# Nanobody mutations against a Microviridae nonstructural protein

A loop phenylalanine, flanked in sequence by a second phenylalanine and a glutamate, is the most distinctive residue of the site examined here. The target is a nonstructural protein from an unclassified member of the Microviridae, possibly a single domain of it, and the binder is a nanobody (VHH). All structures are computed models, so every effect on binding should be read as a prediction and not as a measurement.

Target sequence: MIIVSIKDLVADSFFEPKISANEAAAKRDFKLITTQPSDSLLYQRAEDFQMWKLGTWDNRTGTITMEPKLLEQGVKNDLRKQN

Starting nanobody: QVQLQESGGGLVQAGGSLRLSCTTSGLTSSIAALSWFRQAPGEEREFVGAIRWIGGRTDYADSVKGRFTISRDNAKNTFYLQMNSLKTEDTAVYYCAAELRSSWPSALFEGYWGQGTQVTVSS

The predicted pose of the binder on its target:
């Protein structure tokens, strides 16, 4: 399993870390959050955010290994239908 | 829990200025951003702008950029929307909102809303 977090490029900070099964699942979740219309800044300002892998989590040993990696860059949404 | 209360709405002539306040109370340690939204009758809610909790950086919708300014009081319980060069199309109910740092990945929006304050811009 991996440890992931969303980075806010404007605040230069990370959201609370979460566990994901793998990189593909993390990318899918990030795409859903940043492209599905909502009042969240993750949708309204999706270009300000990135999904990051922070490392790995071994649930058999309790071992965390740090391995920071950019997984996905947010892309600006077309907001015309939200207005 | 965070509670939000808007104030400062009213009637103002086009070209005028108005300052909205949003007072926050409760636990604020998990806030990612404080935002302003507006909704005119028959329209969908529109993002106006936000201030990031960490770093205090602001972002604005294109329709208000250069005219509206968001700021936060040093006392940390109030943030503001300064509205200058008001136009009749700025007429709306204005809402403040607090978005939490824990709002992902399981929720599209987790946060708290005020009840709104009316701004009416007359020509």
């Amino acid at each position: 399993m991996i440890i992931v977090s969303i980075k806010d490029l404007v605040a230069d900070s990370f959201f609370e870390p979460k566990i994901s099964a793998n990189e593909a699942a993390a990318k899918r979740d990030f795409k859903l959050i940043t492209t599905q219309p909502s009042d969240s800044l993750l949708y309204q300002r999706a270009e300000d955010f990135q999904m990051w892998k922070l490392g790995t989590w071994d649930n058999r040993t309790g071992t965390i290994t740090m391995e920071p990696k950019l997984l996905e860059q947010g892309v600006k949404n077309d907001l015309r239908k939200q207005n | 829990q965070v509670q939000l209360q808007e104030s400062g709405g009213g009637l103002v002539q086009a070209g005028g200025s108005l300052r909205l306040s949003c007072t926050t109370s409760g636990l604020t340690s998990s806030i990612a951003a404080l935002s302003w939204f507006r909704q005119a009758p028959g329209e969908e809610r529109e993002f106006v702008g936000a201030i990031r909790w960490i770093g205090g950086r602001t972002d604005y919708a294109d329709s208000v950029k250069g005219r509206f300014t968001i700021s936060r009081d040093n006392a940390k319980n109030t943030f503001y929307l300064q509205m200058n060069s008001l136009k009749t199309e700025d007429t709306a109910v204005y809402y403040c909102a607090a978005e939490l740092r824990s709002s992902w990945p399981s929720a599209l929006f987790e946060g708290y809303w005020g009840q709104g304050t009316q701004v009416t811009v007359s020509s």

Residues are numbered sequentially along each chain, without an antibody numbering scheme. Each round mutates the reference, meaning the best nanobody so far, and is compared with it. The first reference is the starting design, which the model cannot place on the target with confidence.

## Round 1: Ala50Gln

Ala50Gln puts a longer, polar side chain into CDR2, at a position with no reliable contacts in the starting model. The mutation is predicted to destabilize the complex and is dropped. The binding mode remains uncertain, so the structure offers no explanation.

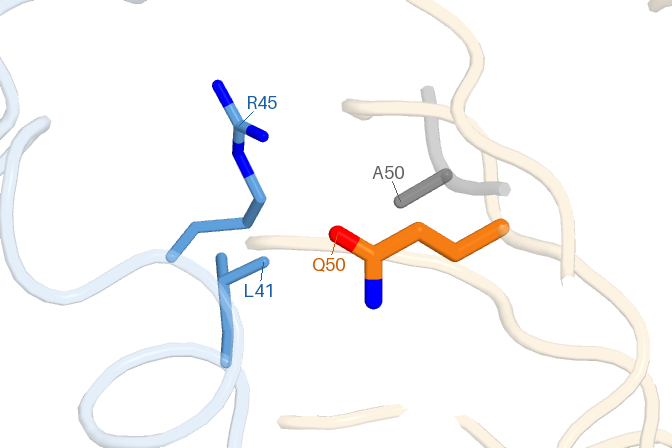
Ala50Gln near target Leu41 and Arg45, with the old side chain in gray, the new one in orange and target residues in blue. The close-ups each come from a single predicted structure, whose polar contacts are dashed; the text follows the consensus of the predictions, so the two can differ.

## Round 2: Ser102Ala and Phe109Tyr

In CDR3, Ser102Ala removes a hydroxyl and Phe109Tyr adds one. Neither original residue has a known partner on the target. The predicted stability of the complex is essentially unchanged, and the reference stays. The variant also lacks a dependable pose, and the two effects cannot be separated.

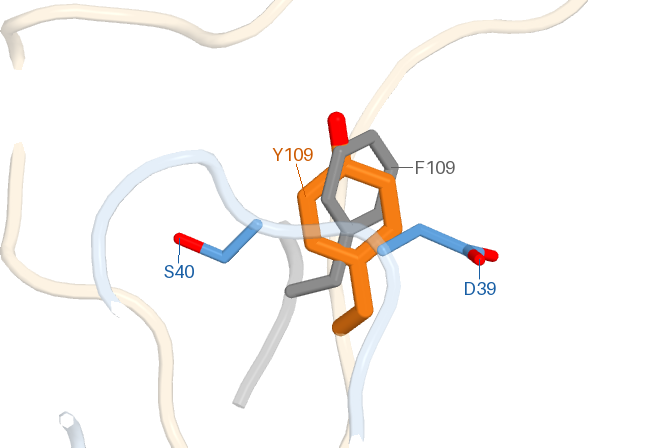
Phe109Tyr beside target Asp39 and Ser40.

## Round 3: Phe109Leu

Phe109Leu replaces the same unplaced CDR3 ring with a smaller aliphatic group. It is predicted to leave the complex about as stable as before and is not retained. With the nanobody's position still unresolved, this says little about what the residue would need at a formed interface.

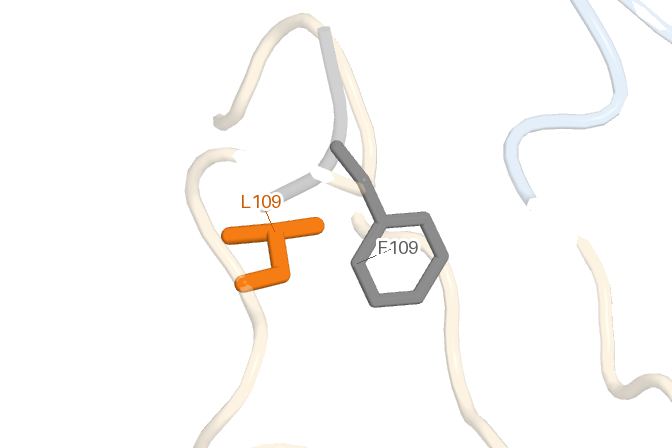
Phe109Leu, with the old binder laid onto the new pose and no target residue close enough to draw.

## Round 4: Ala33Lys

Ala33Lys introduces length and positive charge in CDR1, where the alanine has no assignable contacts. The prediction is a less stable complex, so the alanine stays. No trustworthy pose emerges to show why.

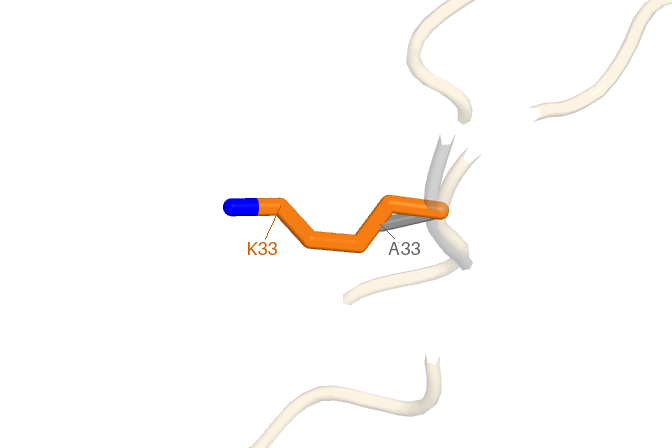
Ala33Lys, with the old binder superposed on the new pose and no target residue within drawing range.

## Round 5: Arg57Lys

Arg57Lys keeps a positive charge in CDR2 but exchanges the broad guanidinium group for a compact amine. The arginine has no established partner. This mutation is predicted to stabilize the complex, and the variant becomes the reference.

The nanobody now adopts a defined pose, with Lys57 lying against target Val10. The lysine's flexible hydrocarbon stem may suit that small nonpolar side chain, although one contact hardly explains why the whole binder settles.

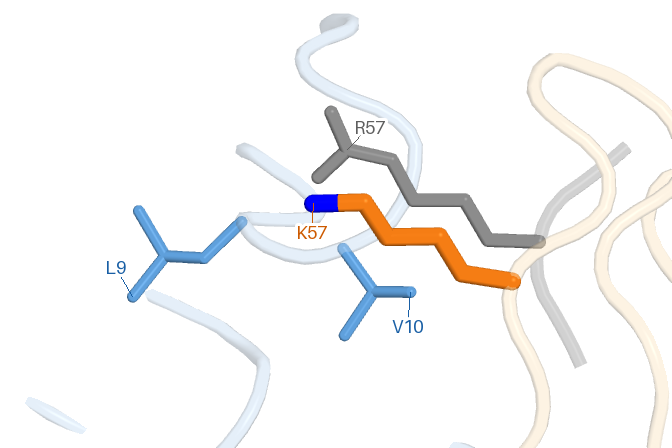
Arg57Lys near target Leu9 and Val10.

## Round 6: Gly55Asn and Arg101Lys

Gly55Asn adds an amide side chain in CDR2, where the glycine makes no persistent contact. It is paired with Arg101Lys in CDR3, where the arginine only grazes target Ser13. Together they are predicted to stabilize the complex greatly, and both are carried forward.

Asn55 hydrogen-bonds to the backbone of target Val10 and Ala11 and packs against Ala11, which binder Arg52 and Ile54 now also touch. Lys101 has no lasting contact. An amide is well suited to pairing with the exposed backbone of a loop, making Asn55 the more plausible contributor, but this round does not isolate it.

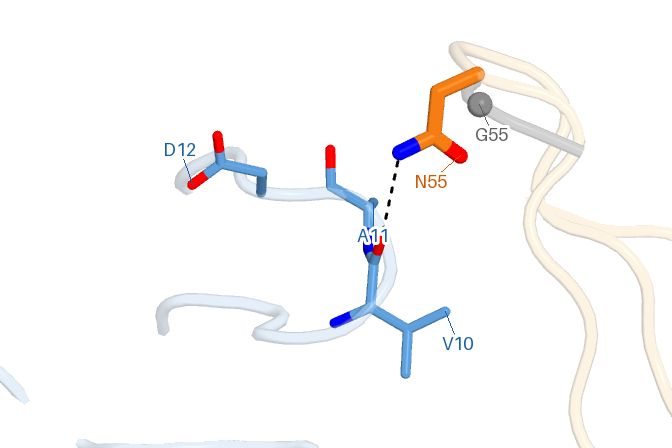
Gly55Asn beside target Val10, Ala11 and Asp12.

## Round 7: Phe109Tyr

Phe109Tyr is now tried alone, with the CDR3 phenylalanine resting on target Asp39 and Ser40. The added hydroxyl is predicted to destabilize the complex, and the reference is kept.

Tyr109 touches the same two residues, and binder Trp104 gains a hydrogen bond to the backbone of target Glu16. The contacts do not explain the loss. The hydroxyl may give up water without finding a partner, a cost that might not have shown in round 2, when there was no defined interface.

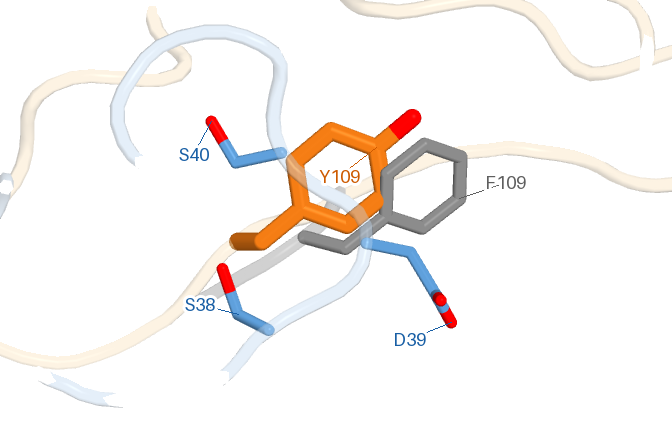
Phe109Tyr next to target Ser38, Asp39 and Ser40.

## Round 8: Asp59Leu

Asp59Leu replaces a CDR2 carboxylate with a hydrophobic group of similar size. The aspartate packs against target Arg45 and forms a salt bridge with it, while also lying near the like charge of target Asp48. A large destabilization is predicted, and the mutation is rejected.

Leu59 still touches target Arg45, but without the salt bridge. Binder Asp62 loses its ion pair with target Lys76, and binder Arg52 leaves target Leu41. New hydrogen bonds from binder Lys101 and Trp104 to the backbone of target Glu16 do not compensate. A purely nonpolar side chain is probably a poor fit among these charged groups.

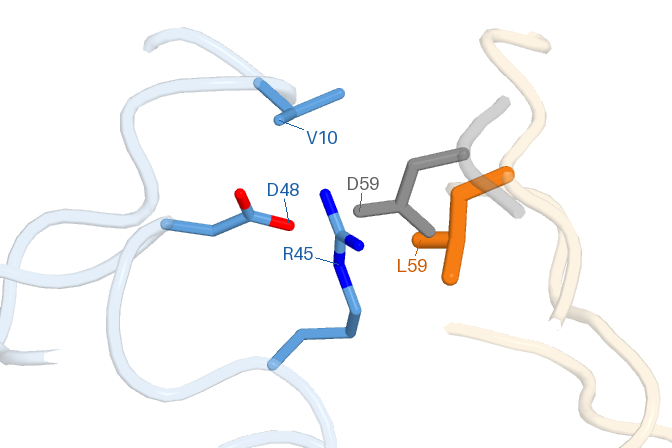
Asp59Leu among target Val10, Arg45 and Asp48.

## Round 9: Arg52His and Lys57Val

Arg52His and Lys57Val shorten two basic residues in CDR2. Arg52 forms salt bridges with target Asp8 and Asp48 and packs against Val10, Ala11 and Leu41, while Lys57 touches target Val10. The pair is predicted to destabilize the complex severely, and neither mutation is kept.

The model can no longer place the nanobody reliably. Histidine is short and mostly neutral, so it is unlikely to bridge two aspartates, though the valine may share the blame.

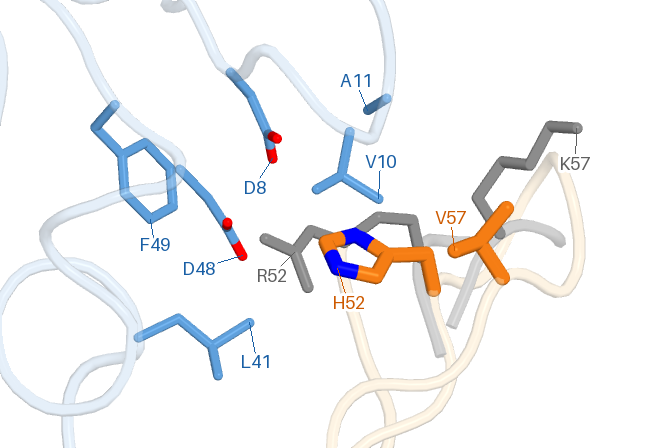
The Arg52His and Lys57Val variant near target Asp8, Val10, Ala11, Leu41, Asp48 and Phe49.

## Round 10: Asn55Leu

Asn55Leu keeps the approximate shape of this CDR2 side chain while removing its amide. The asparagine packs on target Ala11 and hydrogen-bonds to the backbone of Val10 and Ala11. Predicted stability falls sharply, so Asn55 stays.

Leu55 still meets target Ala11 but cannot make the hydrogen bonds, and binder Ile54 loses touch with that alanine. A salt bridge appears between binder Glu43 and target Lys81 without rescuing the design. The comparison suggests that the value of Asn55 lies in its polar group more than its bulk.

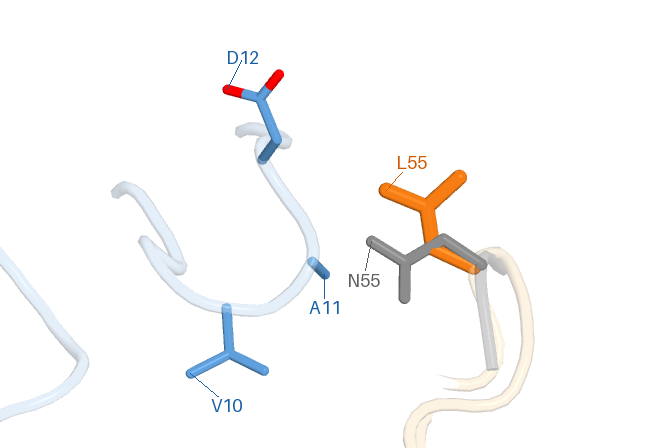
Asn55Leu against target Val10, Ala11 and Asp12.

## Round 11: Glu99Asp

Glu99Asp shortens a CDR3 acid by one methylene. The glutamate packs against target Ser40 and hydrogen-bonds both to that serine and to the backbone of Leu41. The shorter residue is predicted to destabilize the complex and is not adopted.

Asp99 preserves all these interactions, and binder Lys101 and Trp104 gain hydrogen bonds to the backbone of target Glu16. However, binder Asp59 no longer packs on target Arg45, and binder Asp62 loses target Lys76. Reaching the same partners with a shorter arm may shift the nanobody at the expense of contacts elsewhere.

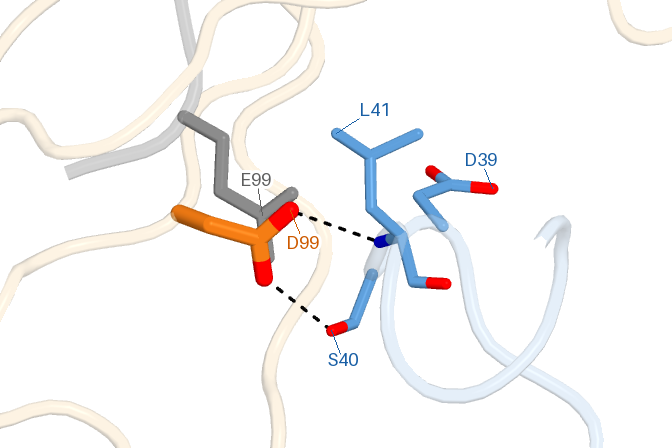
Glu99Asp with target Asp39, Ser40 and Leu41.

## Round 12: Glu99Gln and Pro105Glu

Glu99Gln neutralizes the CDR3 residue that hydrogen-bonds to target Ser40 and the Leu41 backbone. Pro105Glu adds a charge further along the loop, where the proline only brushes target Lys18 and Ile33. The modeled complex is destabilized, leaving the reference in place.

Gln99 keeps both hydrogen bonds and packs on target Leu41 instead of Ser40. Glu105 gains packing and a salt bridge with target Lys18, and binder Trp104 hydrogen-bonds to the backbone of target Glu16. These contacts do not account for the result. A neutral amide may accept hydrogen bonds less strongly than a carboxylate, but either mutation could be responsible.

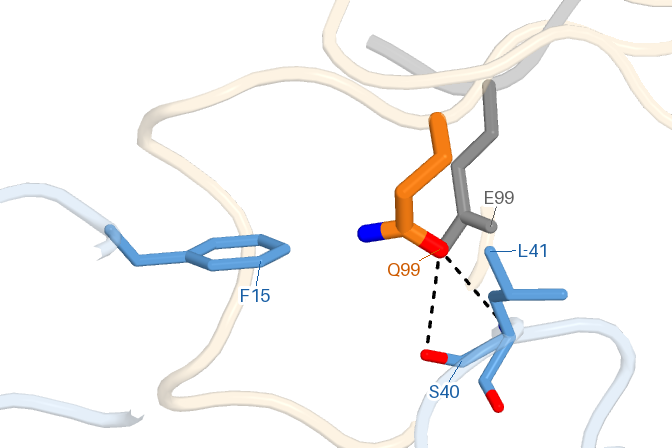
Glu99Gln near target Phe15, Ser40 and Leu41.

## Round 13: Arg52His and Phe109Thr

Arg52His again replaces the CDR2 arginine that bridges target Asp8 and Asp48. Its companion, Phe109Thr, removes the CDR3 ring that lies on target Asp39 and Ser40. This combination is predicted to destabilize the complex strongly and is discarded.

As in round 9, the defined pose disappears. The shared histidine points to position 52, but a substantial second mutation accompanies it both times.

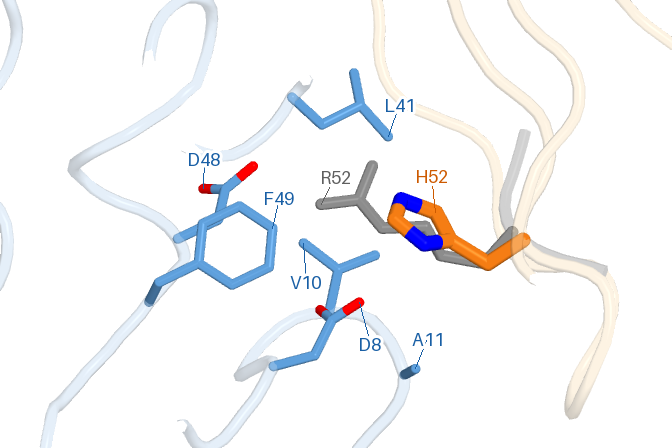
Arg52His amid target Asp8, Val10, Ala11, Leu41, Asp48 and Phe49.

## Round 14: Ala107Glu

Ala107Glu lengthens and charges a CDR3 residue that packs against target Ile33. Destabilization is predicted, and the alanine is retained.

Glu107 loses the isoleucine and makes only glancing contact with target Lys18, with no salt bridge. A methyl group probably suits this nonpolar helix residue better than a carboxylate that needs water or a partner.

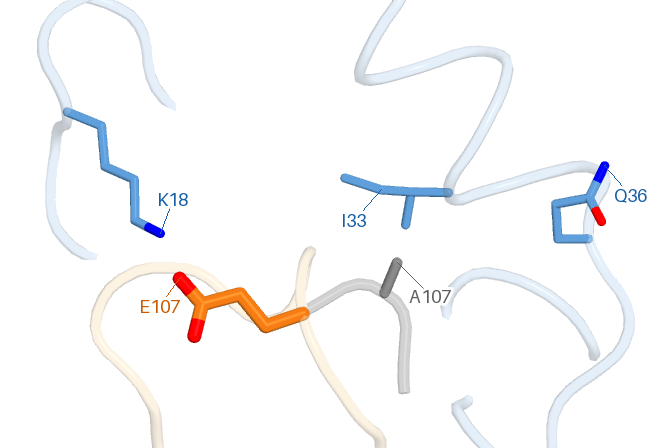
Ala107Glu near target Lys18, Ile33 and Gln36.

## Round 15: Glu99Leu

Glu99Leu puts a hydrophobic side chain in place of the CDR3 carboxylate bonded to target Ser40 and the Leu41 backbone. It is predicted to make the complex much less stable and goes no further.

Leu99 packs against target Phe15 and Leu41, and the backbone of binder Trp104 gains a hydrogen bond to target Lys18, but both hydrogen bonds at position 99 are lost. The aspartate and glutamine variants kept those bonds and suffered less, which suggests that extra hydrophobic contact cannot replace them.

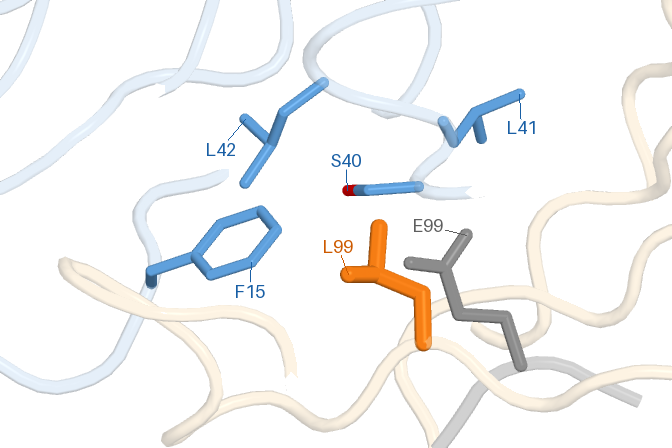
Glu99Leu among target Phe15, Ser40, Leu41 and Leu42.

## Round 16: Pro105Leu

Pro105Leu exchanges the rigid CDR3 proline, in marginal contact with target Lys18 and Ile33, for a longer nonpolar residue. The mutation is predicted to stabilize the complex, and this design becomes the reference.

Leu105 packs along target Glu16 and Lys18, whose side chains are hydrocarbon below their charged tips. Binder Lys101 forms a backbone-to-backbone hydrogen bond with target Glu16, binder Ser102 packs on the same residue, and binder Ala32 reaches target Phe15, although binder Arg52 leaves target Leu41. Better packing and a less constrained backbone may together let CDR3 lie closer to the target.

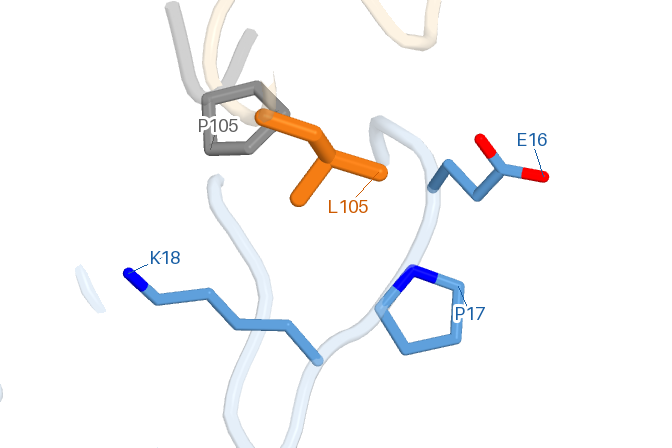
Pro105Leu alongside target Glu16, Pro17 and Lys18.

## Round 17: Asn55Tyr

Asn55Tyr installs a large aromatic residue in CDR2 in place of the amide that binds the backbone of target Val10 and Ala11. The complex is predicted to be greatly destabilized, and the reference stands.

Tyr55 touches target Ala11 without either hydrogen bond. Binder Arg52 and Ile54 lose that alanine, and binder Phe47 loses target Arg45. New packing of binder Ala33 and Arg52 on target Leu41, and of binder Lys101 on target Phe15, does not offset this. As with leucine, the likely problem is the missing amide, and the ring may also displace its neighbors.

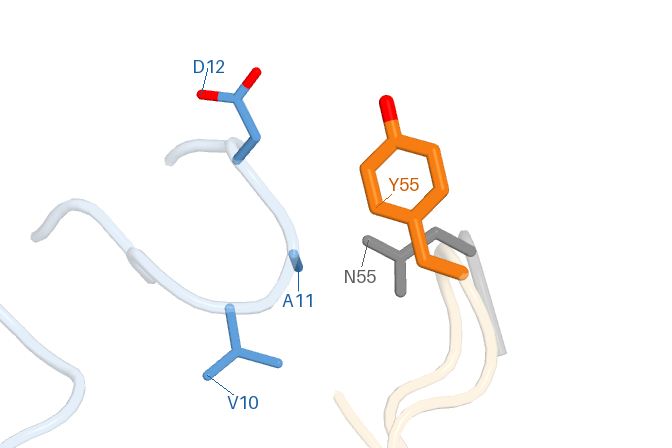
Asn55Tyr beside target Val10, Ala11 and Asp12.

## Round 18: Asp59Lys

Asp59Lys reverses the charge of the CDR2 residue that pairs with target Arg45 and sits near target Asp48. Predicted stability is about the same, so the reference keeps its aspartate.

Lys59 packs on target Val10 and Arg45, now close to a like charge in the latter. The backbone of binder Tyr60 loses its hydrogen bond to target Arg45, while binder Glu99 gains contact with target Phe15. The salt bridge is evidently dispensable, so its loss alone is unlikely to explain round 8. With both an acid and a base nearby, this position may accept either charge while disfavoring a purely hydrophobic group.

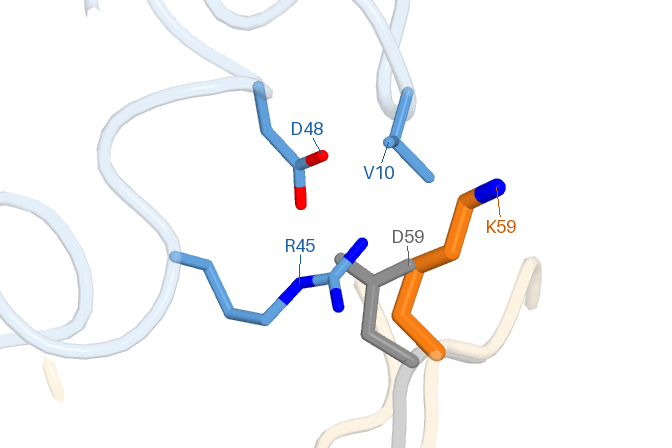
Asp59Lys near target Val10, Arg45 and Asp48.

## Round 19: Arg52Lys

Arg52Lys keeps the positive charge of the CDR2 residue that forms salt bridges with target Asp8 and Asp48 and packs on Asp8, Val10 and Ala11. The substitution is predicted to destabilize the complex severely and is rejected.

This single mutation is enough to abolish the defined pose. Charge alone therefore seems insufficient: arginine's flat guanidinium can engage two carboxylates at once, which a lysine amine, like the earlier histidine, probably cannot do here.

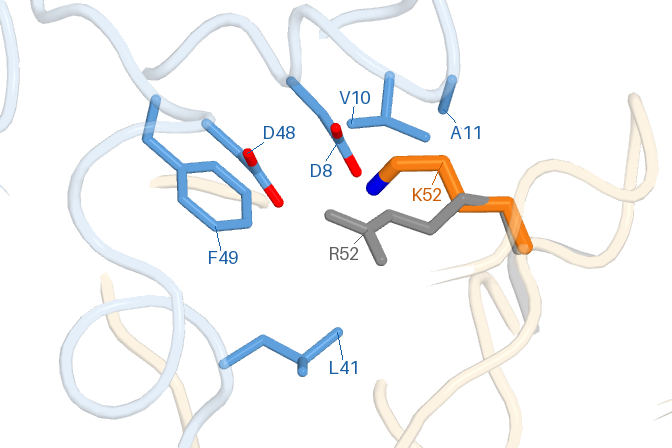
Arg52Lys, with the variant laid onto the earlier design's pose, near target Asp8, Val10, Ala11, Leu41, Asp48 and Phe49.

## The resulting design

The best design overall comes from round 16 and carries Gly55Asn, Arg57Lys, Arg101Lys and Pro105Leu. It is predicted to form a far more stable complex than the starting nanobody, with a confidently modeled interface.

Final nanobody: QVQLQESGGGLVQAGGSLRLSCTTSGLTSSIAALSWFRQAPGEEREFVGAIRWINGKTDYADSVKGRFTISRDNAKNTFYLQMNSLKTEDTAVYYCAAELKSSWLSALFEGYWGQGTQVTVSS

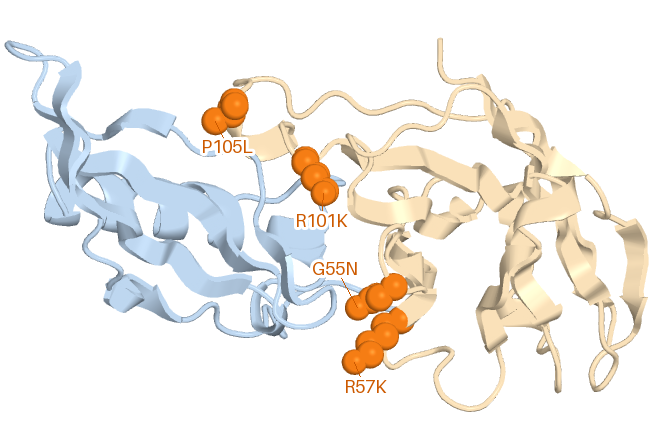
The whole final complex, with the target in pale blue, the binder in pale orange and the side chains that differ from the start as orange spheres.

## What the predictions favor

The predictions favor three precise polar anchors on the binder. Arg52 spans target Asp8 and Asp48, Asn55 binds the backbone of target Val10 and Ala11, and Glu99 reaches target Ser40 and the Leu41 backbone. Every variant that alters one of these in the docked design is predicted to be less stable, even with the conservative Arg52Lys or Glu99Asp.

Around these anchors, CDR3 is best served by nonpolar side chains: Leu105 along target Glu16 and Lys18, a small Ala107, and Phe109 against target Ile33 and Ser40. Binder Trp104 has the widest contact, including target Val4, Ile6, Phe15, Pro17, Ile33 and Met51, but it is never mutated, so its importance is inferred from the model alone. The same holds for the framework, where binder Phe37, Arg45 and Trp113 surround target Asp39, binder Phe47 lies on target Leu41, Gln44 and Arg45, and binder Asp62 pairs with target Lys76. Binder position 57 does better with lysine than arginine, and position 59 accepts aspartate or lysine.

The predictions argue against hydrophobic replacements at binder positions 55, 59 and 99, an acid at 107, a hydroxyl on the ring at 109, and any of the tested substitutes for Arg52. New contacts elsewhere repeatedly fail to make up for a disturbed anchor, so the favored approach is to preserve the anchors and improve packing where contact is slight.